# Substitutions in a minibinder against a Caenorhabditis Smr domain-containing protein

The starting design was an 86-residue minibinder that rested its helices 1 and 4 against a mostly helical surface of a Caenorhabditis Smr domain-containing protein.

Target sequence: MSQVRQKVLFSQAYEKAKAQHMLEISQLYNKANTLSGGAFRRKLSKIDRKVIRWNEQSNRQDYYDLHGMSKLGAQRYVESIVAGKTGKFRFETGRDLHSTNNVAKIKNALLEEYRERPRCSIRVDSSNYGVLVLDKW

Starting binder sequence: MSKEEKVSKFLKLNADAFVAFMTGDKKTLKEKEKELAPLLKEIEKVVGPEVSKKLKEAFKKAKGNKVKLFKSYNDILNEYLEKEAQ

Folding the sequences together gives this model.
């Protein structure tokens, strides 16, 4: 039945686009890892901007995929999203697959920054350890 | 081709355009958009006034945001196909 295939096609389209996005991020990190000092920091900023564009283009309400961001880039981005707003926000940081991964750094930094903030709570999603849930009121 | 076949073709092209947009494939995006525009005009004529109105309003509400538009067209036309299958 073509109806089921049509719904599956758009879901597959999203996953295909996301896989390509993550591949491009990996390639940029490979280049960044050959750099040092200012050149390295500029490449990280480029990567952070690419991730921000992905989120803005994806048009998901109150869900933000932080895969590939630098720690400081992720902190700045999350603050730019939540400052002066209320509601529930979800931030995908990914799962820690290797000890050299930035996933734990981003997750821990966000938890530490927001857990003590007034009218704010942040936690790891119990059903998905790769997602942080931030509530502001 | 039947109205259901036109809508199914649109949905496939719409998904392809979304992938091309998100991956920066400007050539493919342009090609898909050339196919989508006339097909959308045909679809608006055959899906009935309520669905046609939703499609036109989705275009206005998207305000040039391509991802919002691709998603809205996908959702509206899949809902149409589901109702037609009932």
């Amino acid at each position: 039945m073509s109806q089921v295939r049509q719904k599956v096609l758009f879901s597959q389209a999203y996953e295909k686009a996301k896989a390509q996005h993550m591949l491009e991020i990996s390639q940029l990190y490979n280049k960044a890892n050959t750099l040092s000092g200012g050149a390295f920091r500029r490449k990280l900023s480029k990567i952070d901007r690419k991730v921000i564009r992905w989120n803005e283009q994806s048009n998901r309400q109150d869900y933000y995929d932080l895969h590939g961001m630098s720690k400081l880039g992720a902190q700045r981005y999350v603050e730019s999203i939540v400052a002066g707003k209320t509601g529930k926000f979800r931030f995908e940081t990914g799962r820690d697959l290797h000890s050299t991964n930035n996933v734990a750094k981003i997750k821990n930094a966000l938890l530490e920054e927001y857990r003590e903030r007034p009218r704010c709570s942040i936690r790891v999603d119990s059903s998905n350890y790769g997602v942080l849930v931030l509530d502001k009121w | 081709m039947s109205k259901e076949e036109k809508v199914s073709k649109f949905l496939k092209l719409n998904a392809d355009a979304f992938v091309a947009f998100m991956t920066g494939d400007k050539k493919t995006l342009k090609e898909k958009e050339k196919e989508l525009a006339p097909l959308l005009k045909e679809i608006e004529k055959v899906v009935g006034p309520e669905v046609s109105k939703k499609l036109k309003e989705a275009f206005k509400k998207a305000k040039g945001n391509k991802v919002k538009l691709f998603k809205s067209y996908n959702d509206i036309l899949n809902e149409y196909l589901e109702k037609e299958a009932q």

On binder helix 1, F18 lay against target F10, A13 and Y14, while M22 reached target A17, W54, Q57 and S58. From helix 4, F70, K71 and N74 gathered around target F10, and E82 formed a salt bridge with target K7.

All structures and binding outcomes here are computed predictions, with no affinity measurements behind them. Each design was made from the current lead, initially the starting design, and compared with it. Substitutions always refer to the binder.

## Design 1: K68E/L81N

Both positions lay on helix 4. K68 only grazed target N59, while L81 leaned on target Q3 and made a backbone hydrogen bond with it. The pair was predicted to be tolerated, and the lead stayed unchanged. E68 had no lasting contact, whereas N81 kept the backbone bond and added a hydrogen bond to target Q6. A polar contact may have compensated for the lost packing.

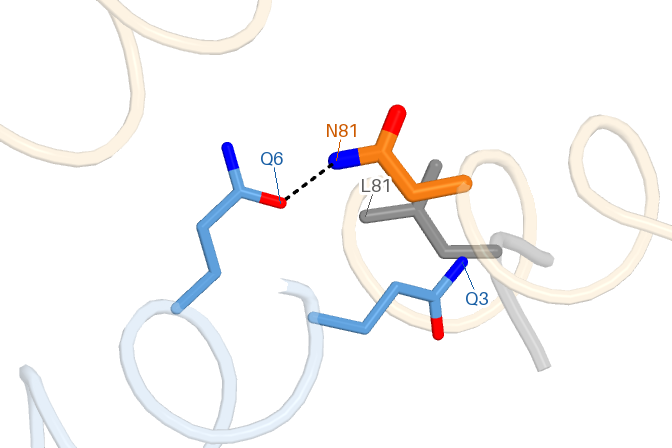
L81N beside target Q3 and Q6, with the old side chain gray, the new one orange and target residues blue, as in all close-ups. Dashes in these pictures mark polar contacts in a single prediction; the discussion ignores those that don't recur across predictions.

## Design 2: S8A/L11R

On helix 1, S8 brushed target Q6 and L11 rested against it. This design scored below the current lead and could not be placed reliably on the target. Arginine may have been a poor replacement for leucine's nonpolar surface, but the two substitutions were not separated.

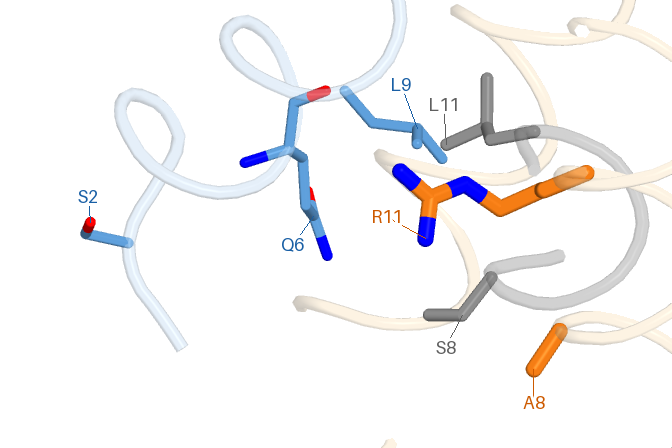
L11R and S8A with target S2, Q6 and L9.

## Design 3: E82K/A85Q

Near the end of helix 4, E82 paired with target K7, and A85 scarcely reached target Q3. The combination was predicted to be damaging, leaving the binding geometry uncertain. Lysine would put a positive charge opposite target K7, a plausible cause, although A85Q could also have contributed.

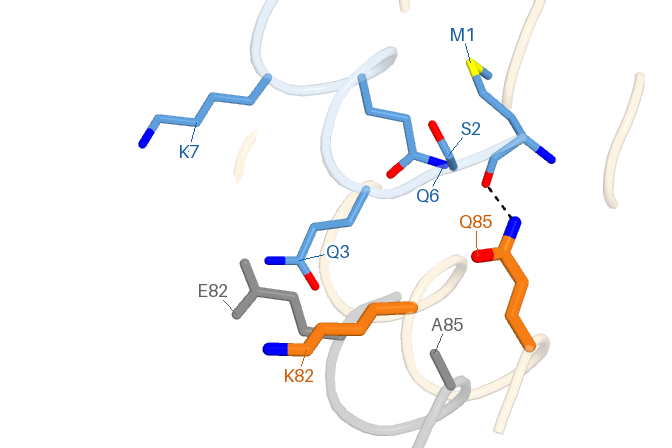
E82K and A85Q with target M1, S2, Q3, Q6 and K7.

## Design 4: V67I/N74D

V67 on helix 4 sat against target Q57 and S58, and N74, about two turns along, met target F10. The result scored below the current lead, with no dependable model of the complex. Isoleucine's extra carbon might have crowded the site, or aspartate's charge might have been costly beside an aromatic ring.

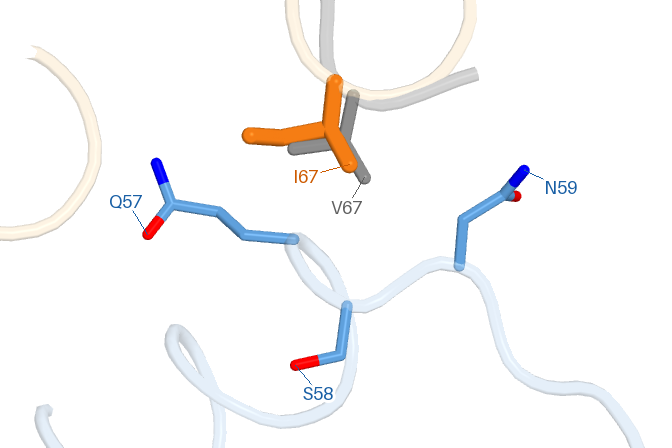
V67I with target Q57, S58 and N59.

## Design 5: K71R

K71 on helix 4 lay against the ring of target F10. Replacing it was predicted to be advantageous, and K71R was carried forward in the new lead. R71 kept the ring contact and hydrogen-bonded to the backbone of target S58, despite the nearby positive charge of target R60. Arginine's longer reach and multiple hydrogen-bond donors probably let it do both jobs. Elsewhere, binder L81 gained contact with target Q6, and binder F21 loosened from target Q57.

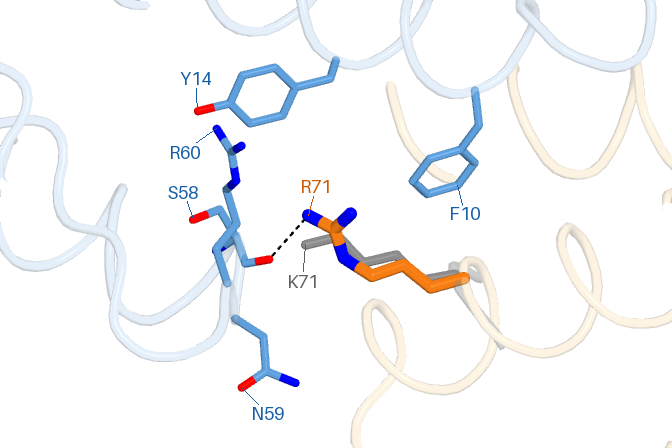
K71R with target F10, Y14, S58, N59 and R60.

## Design 6: F21N

In the current lead, F21 on helix 1 made only a glancing contact with target Q57. Its replacement was predicted to be severely damaging, and no reliable binding arrangement emerged. So light a contact did not explain the loss. The ring may have supported the binder's own fold, a role that small, polar asparagine would fill poorly.

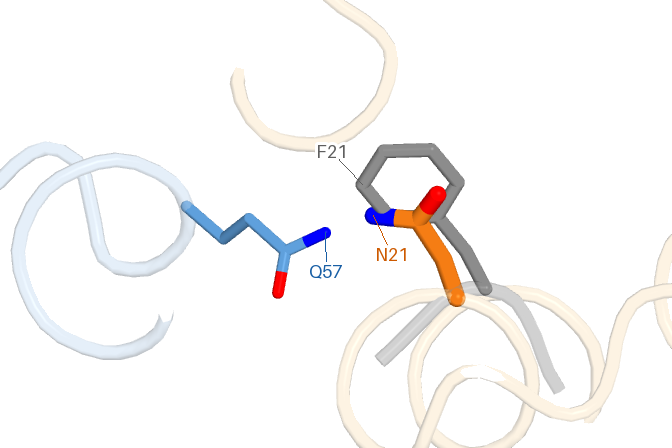
F21N beside target Q57.

## Design 7: F18V/N74D

F18 on helix 1 spanned target F10, A13 and Y14, while N74 on helix 4 also touched target F10. This design scored far below the current lead, and its position on the target was unresolved. Valine probably covered too little of this nonpolar patch. However, N74D had already appeared in a lower-scoring pair and could have shared the blame.

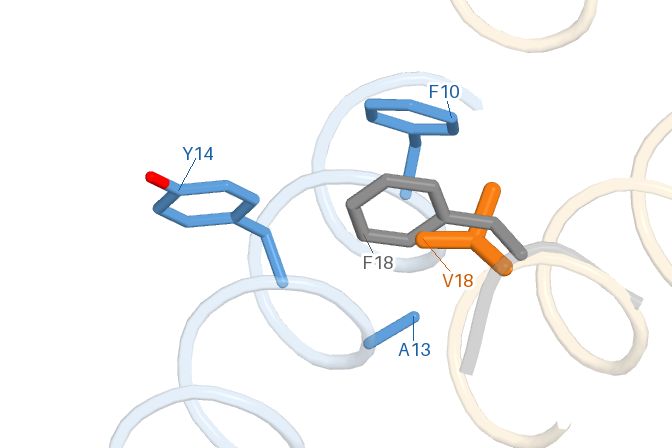
F18V with target F10, A13 and Y14.

## Design 8: R71V/L81Y

On helix 4, R71 linked target F10 with the backbone of target S58, and L81 contacted target Q6. Changing both was predicted to be highly damaging, and the model offered no trustworthy interface. Valine's side chain could not supply arginine's hydrogen bond, and tyrosine may have been too bulky, but their effects could not be told apart.

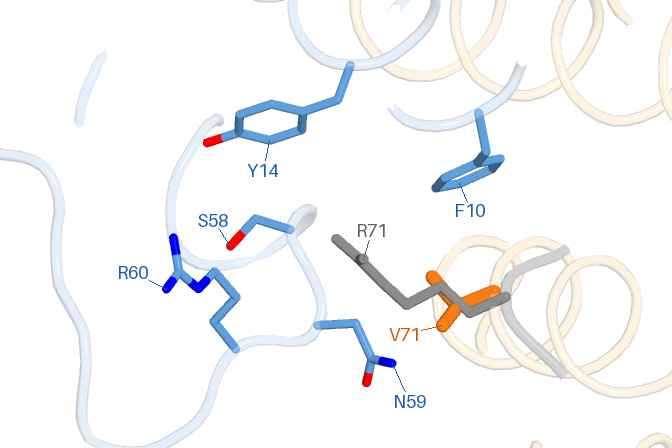
R71V with target F10, Y14, S58, N59 and R60.

## Design 9: F18W/V67I

F18 on helix 1 covered target F10, A13 and Y14, and V67 on helix 4 now lay against target S58 and N59. The pair scored far below the current lead, without a credible placement. Both substitutions added bulk while remaining hydrophobic, which suggested that at least one site had little room to spare.

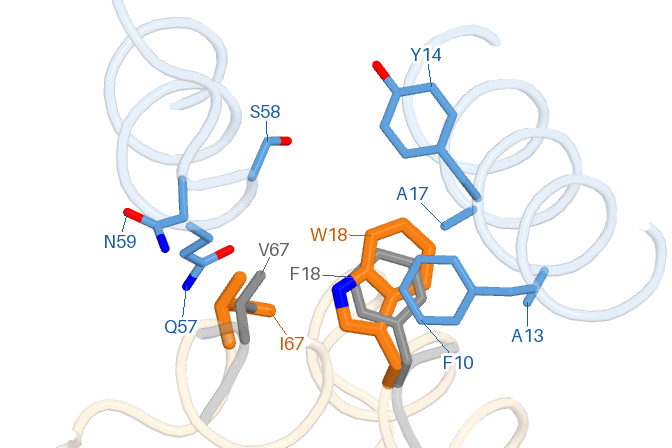
F18W and V67I with target F10, A13, Y14, A17, Q57, S58 and N59.

## Design 10: N65K/L81K

N65, in a binder loop, skimmed target N59, while L81 on helix 4 rested on target Q6. These substitutions were predicted to be strongly damaging, and the complex could not be modelled with confidence. With target K7 and R60 adjoining those contact sites, added positive charge may have been repelled.

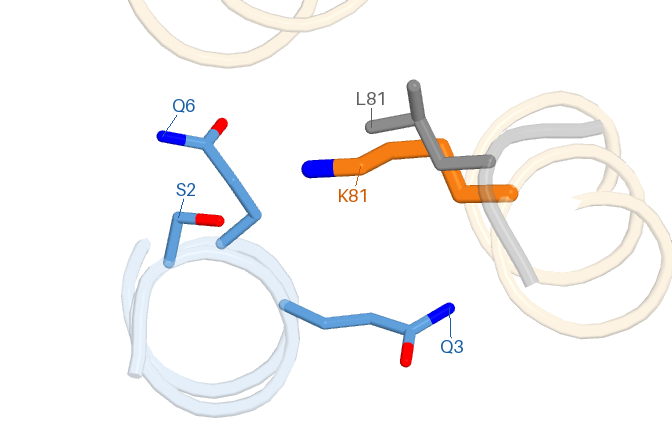
L81K with target S2, Q3 and Q6.

## Design 11: V67T/E82D

At opposite ends of helix 4, V67 met target S58 and N59, and E82 both touched target K7 and formed a salt bridge with it. This design scored above the current lead and replaced it, carrying both substitutions forward.

T67 kept valine's contacts and added a hydrogen bond to the backbone of target Q57, while the shorter D82 retained the salt bridge. Binder A15 also gained contact with target L9, and binder F21 regained target Q57, adding a backbone hydrogen bond. Threonine offers a hydroxyl in a valine-sized side chain, which likely suited this polar edge, though it was not tested alone.

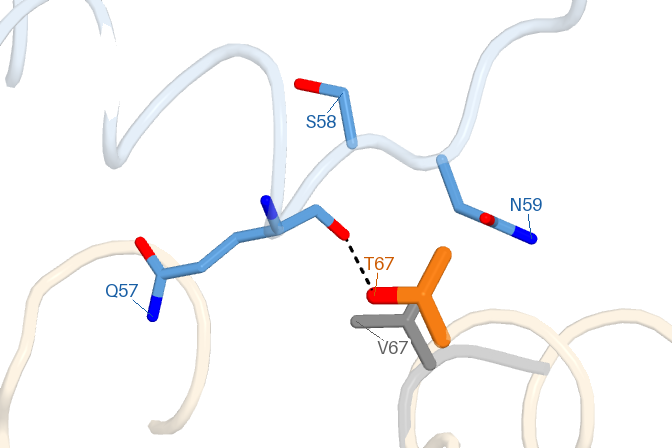
V67T with target Q57, S58 and N59.

## Design 12: K12E/D82E

K12 on helix 1 lay just within reach of target L9, and D82 on helix 4 paired with target K7. The design scored about level with the current lead, which was retained. E12 only brushed target Q6 and L9. E82 kept the salt bridge and lay against target K7, while binder N78 lost contact with that lysine. Negative charge at position 82 appeared to matter more than length.

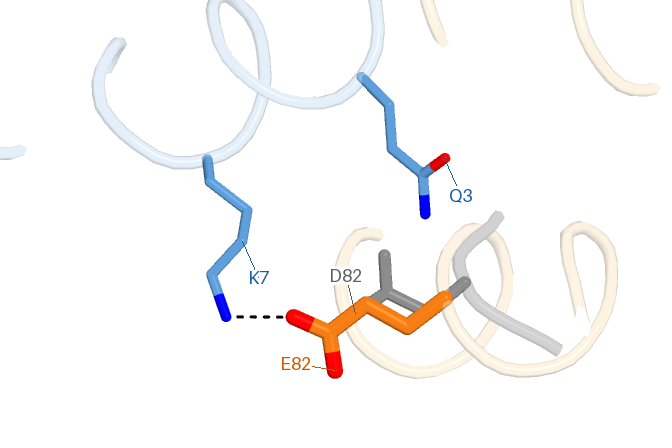
D82E with target Q3 and K7.

## Design 13: K12R/A15L

On helix 1, K12 grazed target L9 and A15 sat against it. Enlarging both was predicted to be tolerated, and neither change was kept. R12 skimmed target V8, while L15 met target V8, F10 and A13. Binder N78 and D82 picked up target R5, and binder L19's position, then still V19, reached target A17. Meanwhile, binder F70 left target F10, L81 left target Q6, and R71 lost its bond to target S58. The binder seemed to have shifted, trading contacts without net gain.

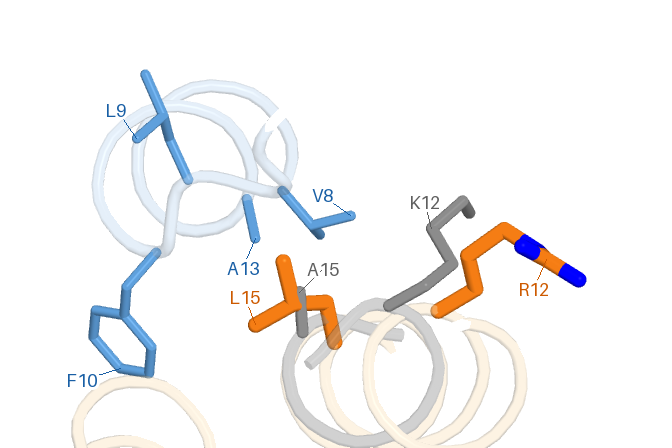
A15L and K12R with target V8, L9, F10 and A13.

## Design 14: K68M/R71I

On helix 4, K68 made faint contact with target N59, while R71 touched target F10 and bonded to the backbone of target S58. The result scored far below the current lead. M68 remained marginal, and I71 kept the ring contact but lost the hydrogen bond. Binder N65 and D82 gained contacts, but binder A15, F18 and V19 lost target L9, A13 and K16, respectively. Together with design 8, this suggested that a branched nonpolar residue was a poor fit at position 71, although both designs carried a second substitution.

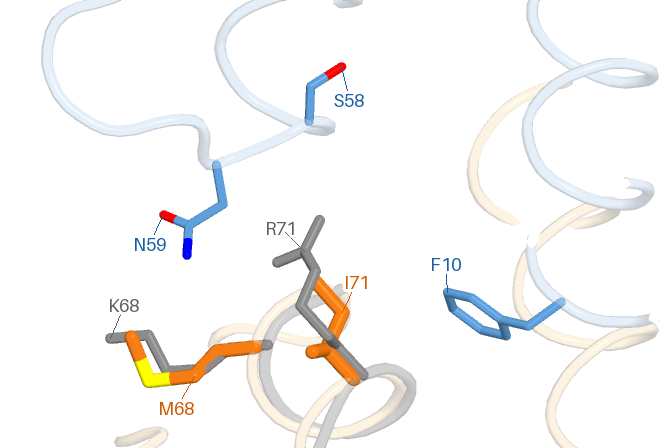
R71I and K68M with target F10, S58 and N59.

## Design 15: S8A/V19L

On helix 1, S8 scarcely met target Q6, and V19 lay against target A13 and K16. The pair was predicted to be advantageous, and both substitutions entered the new lead. A8 settled against target Q6, L19 contacted target K16 and A17, and binder K68 drew closer to target N59. Leucine's longer reach may have improved the fit, and both new residues favor helices more than those they replaced. The presence of S8A here made L11R the likelier problem in design 2.

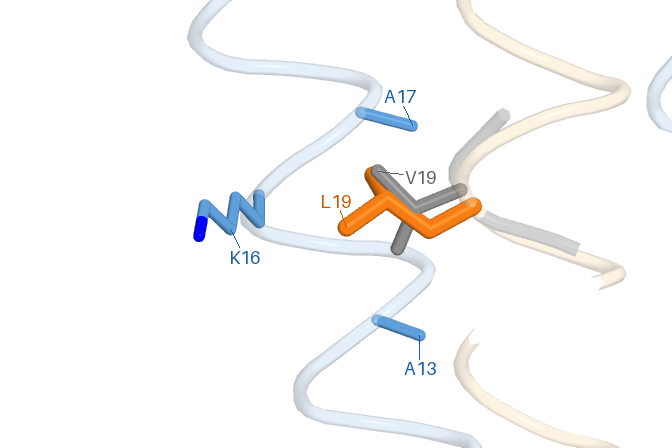
V19L with target A13, K16 and A17.

## Design 16: F18L/F21L

On helix 1, F18 contacted target F10, A13 and Y14, and F21 rested on target Q57. Exchanging both rings for leucine was predicted to be damaging. L18 kept target F10 and Y14 but lost A13, and L21 made only a backbone hydrogen bond with target Q57. Binder M22 exchanged target Q57 for Y14, and binder K68 lost target N59. The smaller side chains probably filled the interface less completely.

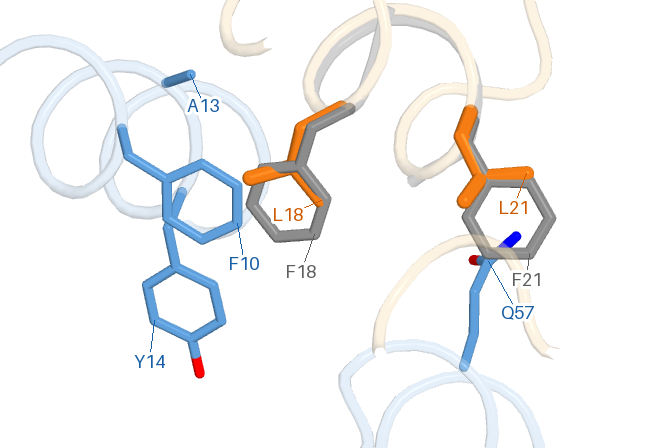
F18L and F21L with target F10, A13, Y14 and Q57.

## Design 17: E5Q/S72A

Neither E5 on helix 1 nor S72 on helix 4 had a persistent contact with the target. This design scored roughly the same as the current lead and was not adopted. Q5 and A72 also stayed out of the interface, which probably explained the lack of effect.

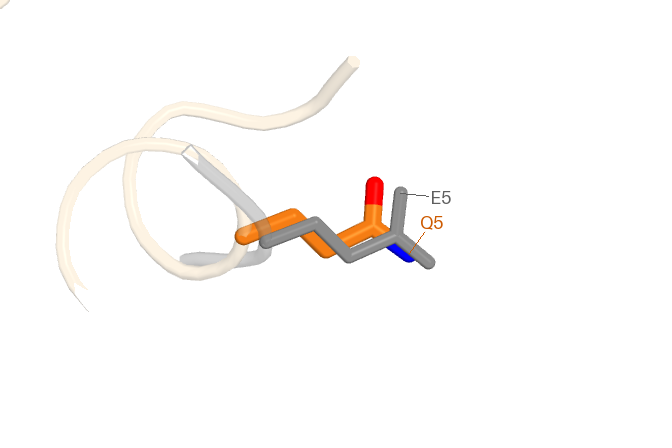
E5Q, with no target residue close enough to be drawn.

## Design 18: L11F/N78L

L11 on helix 1 lay against target Q6, and N78 on helix 4 against target K7. The substitutions were predicted to be tolerated, leaving the lead in place. F11 and L78 kept the same partners, while binder L81 gained target Q3 and binder K12 lost target L9. Extra hydrophobic surface apparently offered little beside these polar residues.

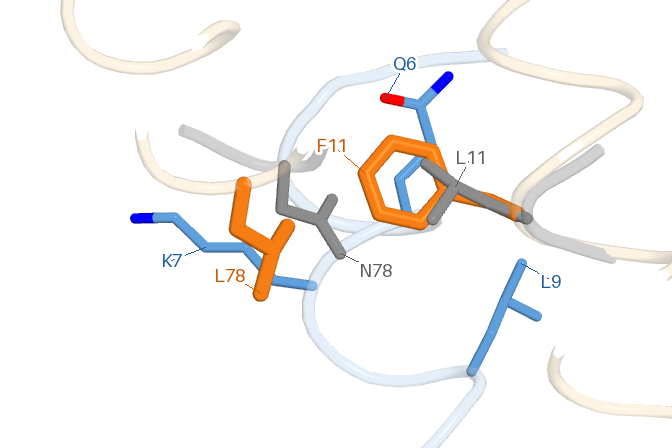
N78L and L11F with target Q6, K7 and L9.

## The final design

The best overall was design 15, which had accumulated S8A/V19L/V67T/K71R/E82D. It scored far above the starting design, and its interface was predicted with confidence.

Final binder sequence: MSKEEKVAKFLKLNADAFLAFMTGDKKTLKEKEKELAPLLKEIEKVVGPEVSKKLKEAFKKAKGNKTKLFRSYNDILNEYLDKEAQ

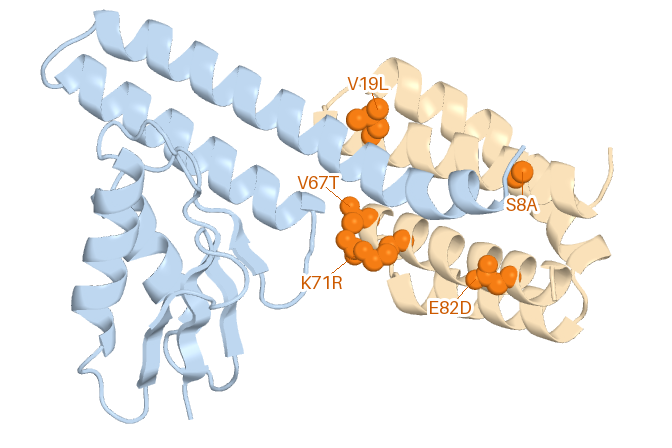
The whole final complex, with the target pale blue, the binder pale orange and side chains that differ from the start as orange spheres.

## What the predictions favor against this target

The predictions favor a closely fitted nonpolar center over target F10, A13, Y14 and A17. Binder F18, L19, M22 and F70 supplied it, although M22 and F70 were never varied. Phenylalanine was preferred at binder positions 18 and 21, since every design replacing either scored lower.

Around that center, the favored binder residues were arginine at 71 and threonine at 67, which reached the backbone of target S58 and Q57, and an acidic residue of either length at 82, facing target K7. K71R was the only gain traced to a single substitution. Near target Q6, alanine at binder position 8 and leucine or phenylalanine at 11 were compatible with the interface.

The clearest changes to avoid are asparagine at binder position 21 and, judging from pairs, valine or isoleucine at 71. Paired substitutions also argue, less conclusively, against isoleucine at 67, aspartate at 74, tyrosine at 81, and added positive charge at 11, 65, 81 or 82.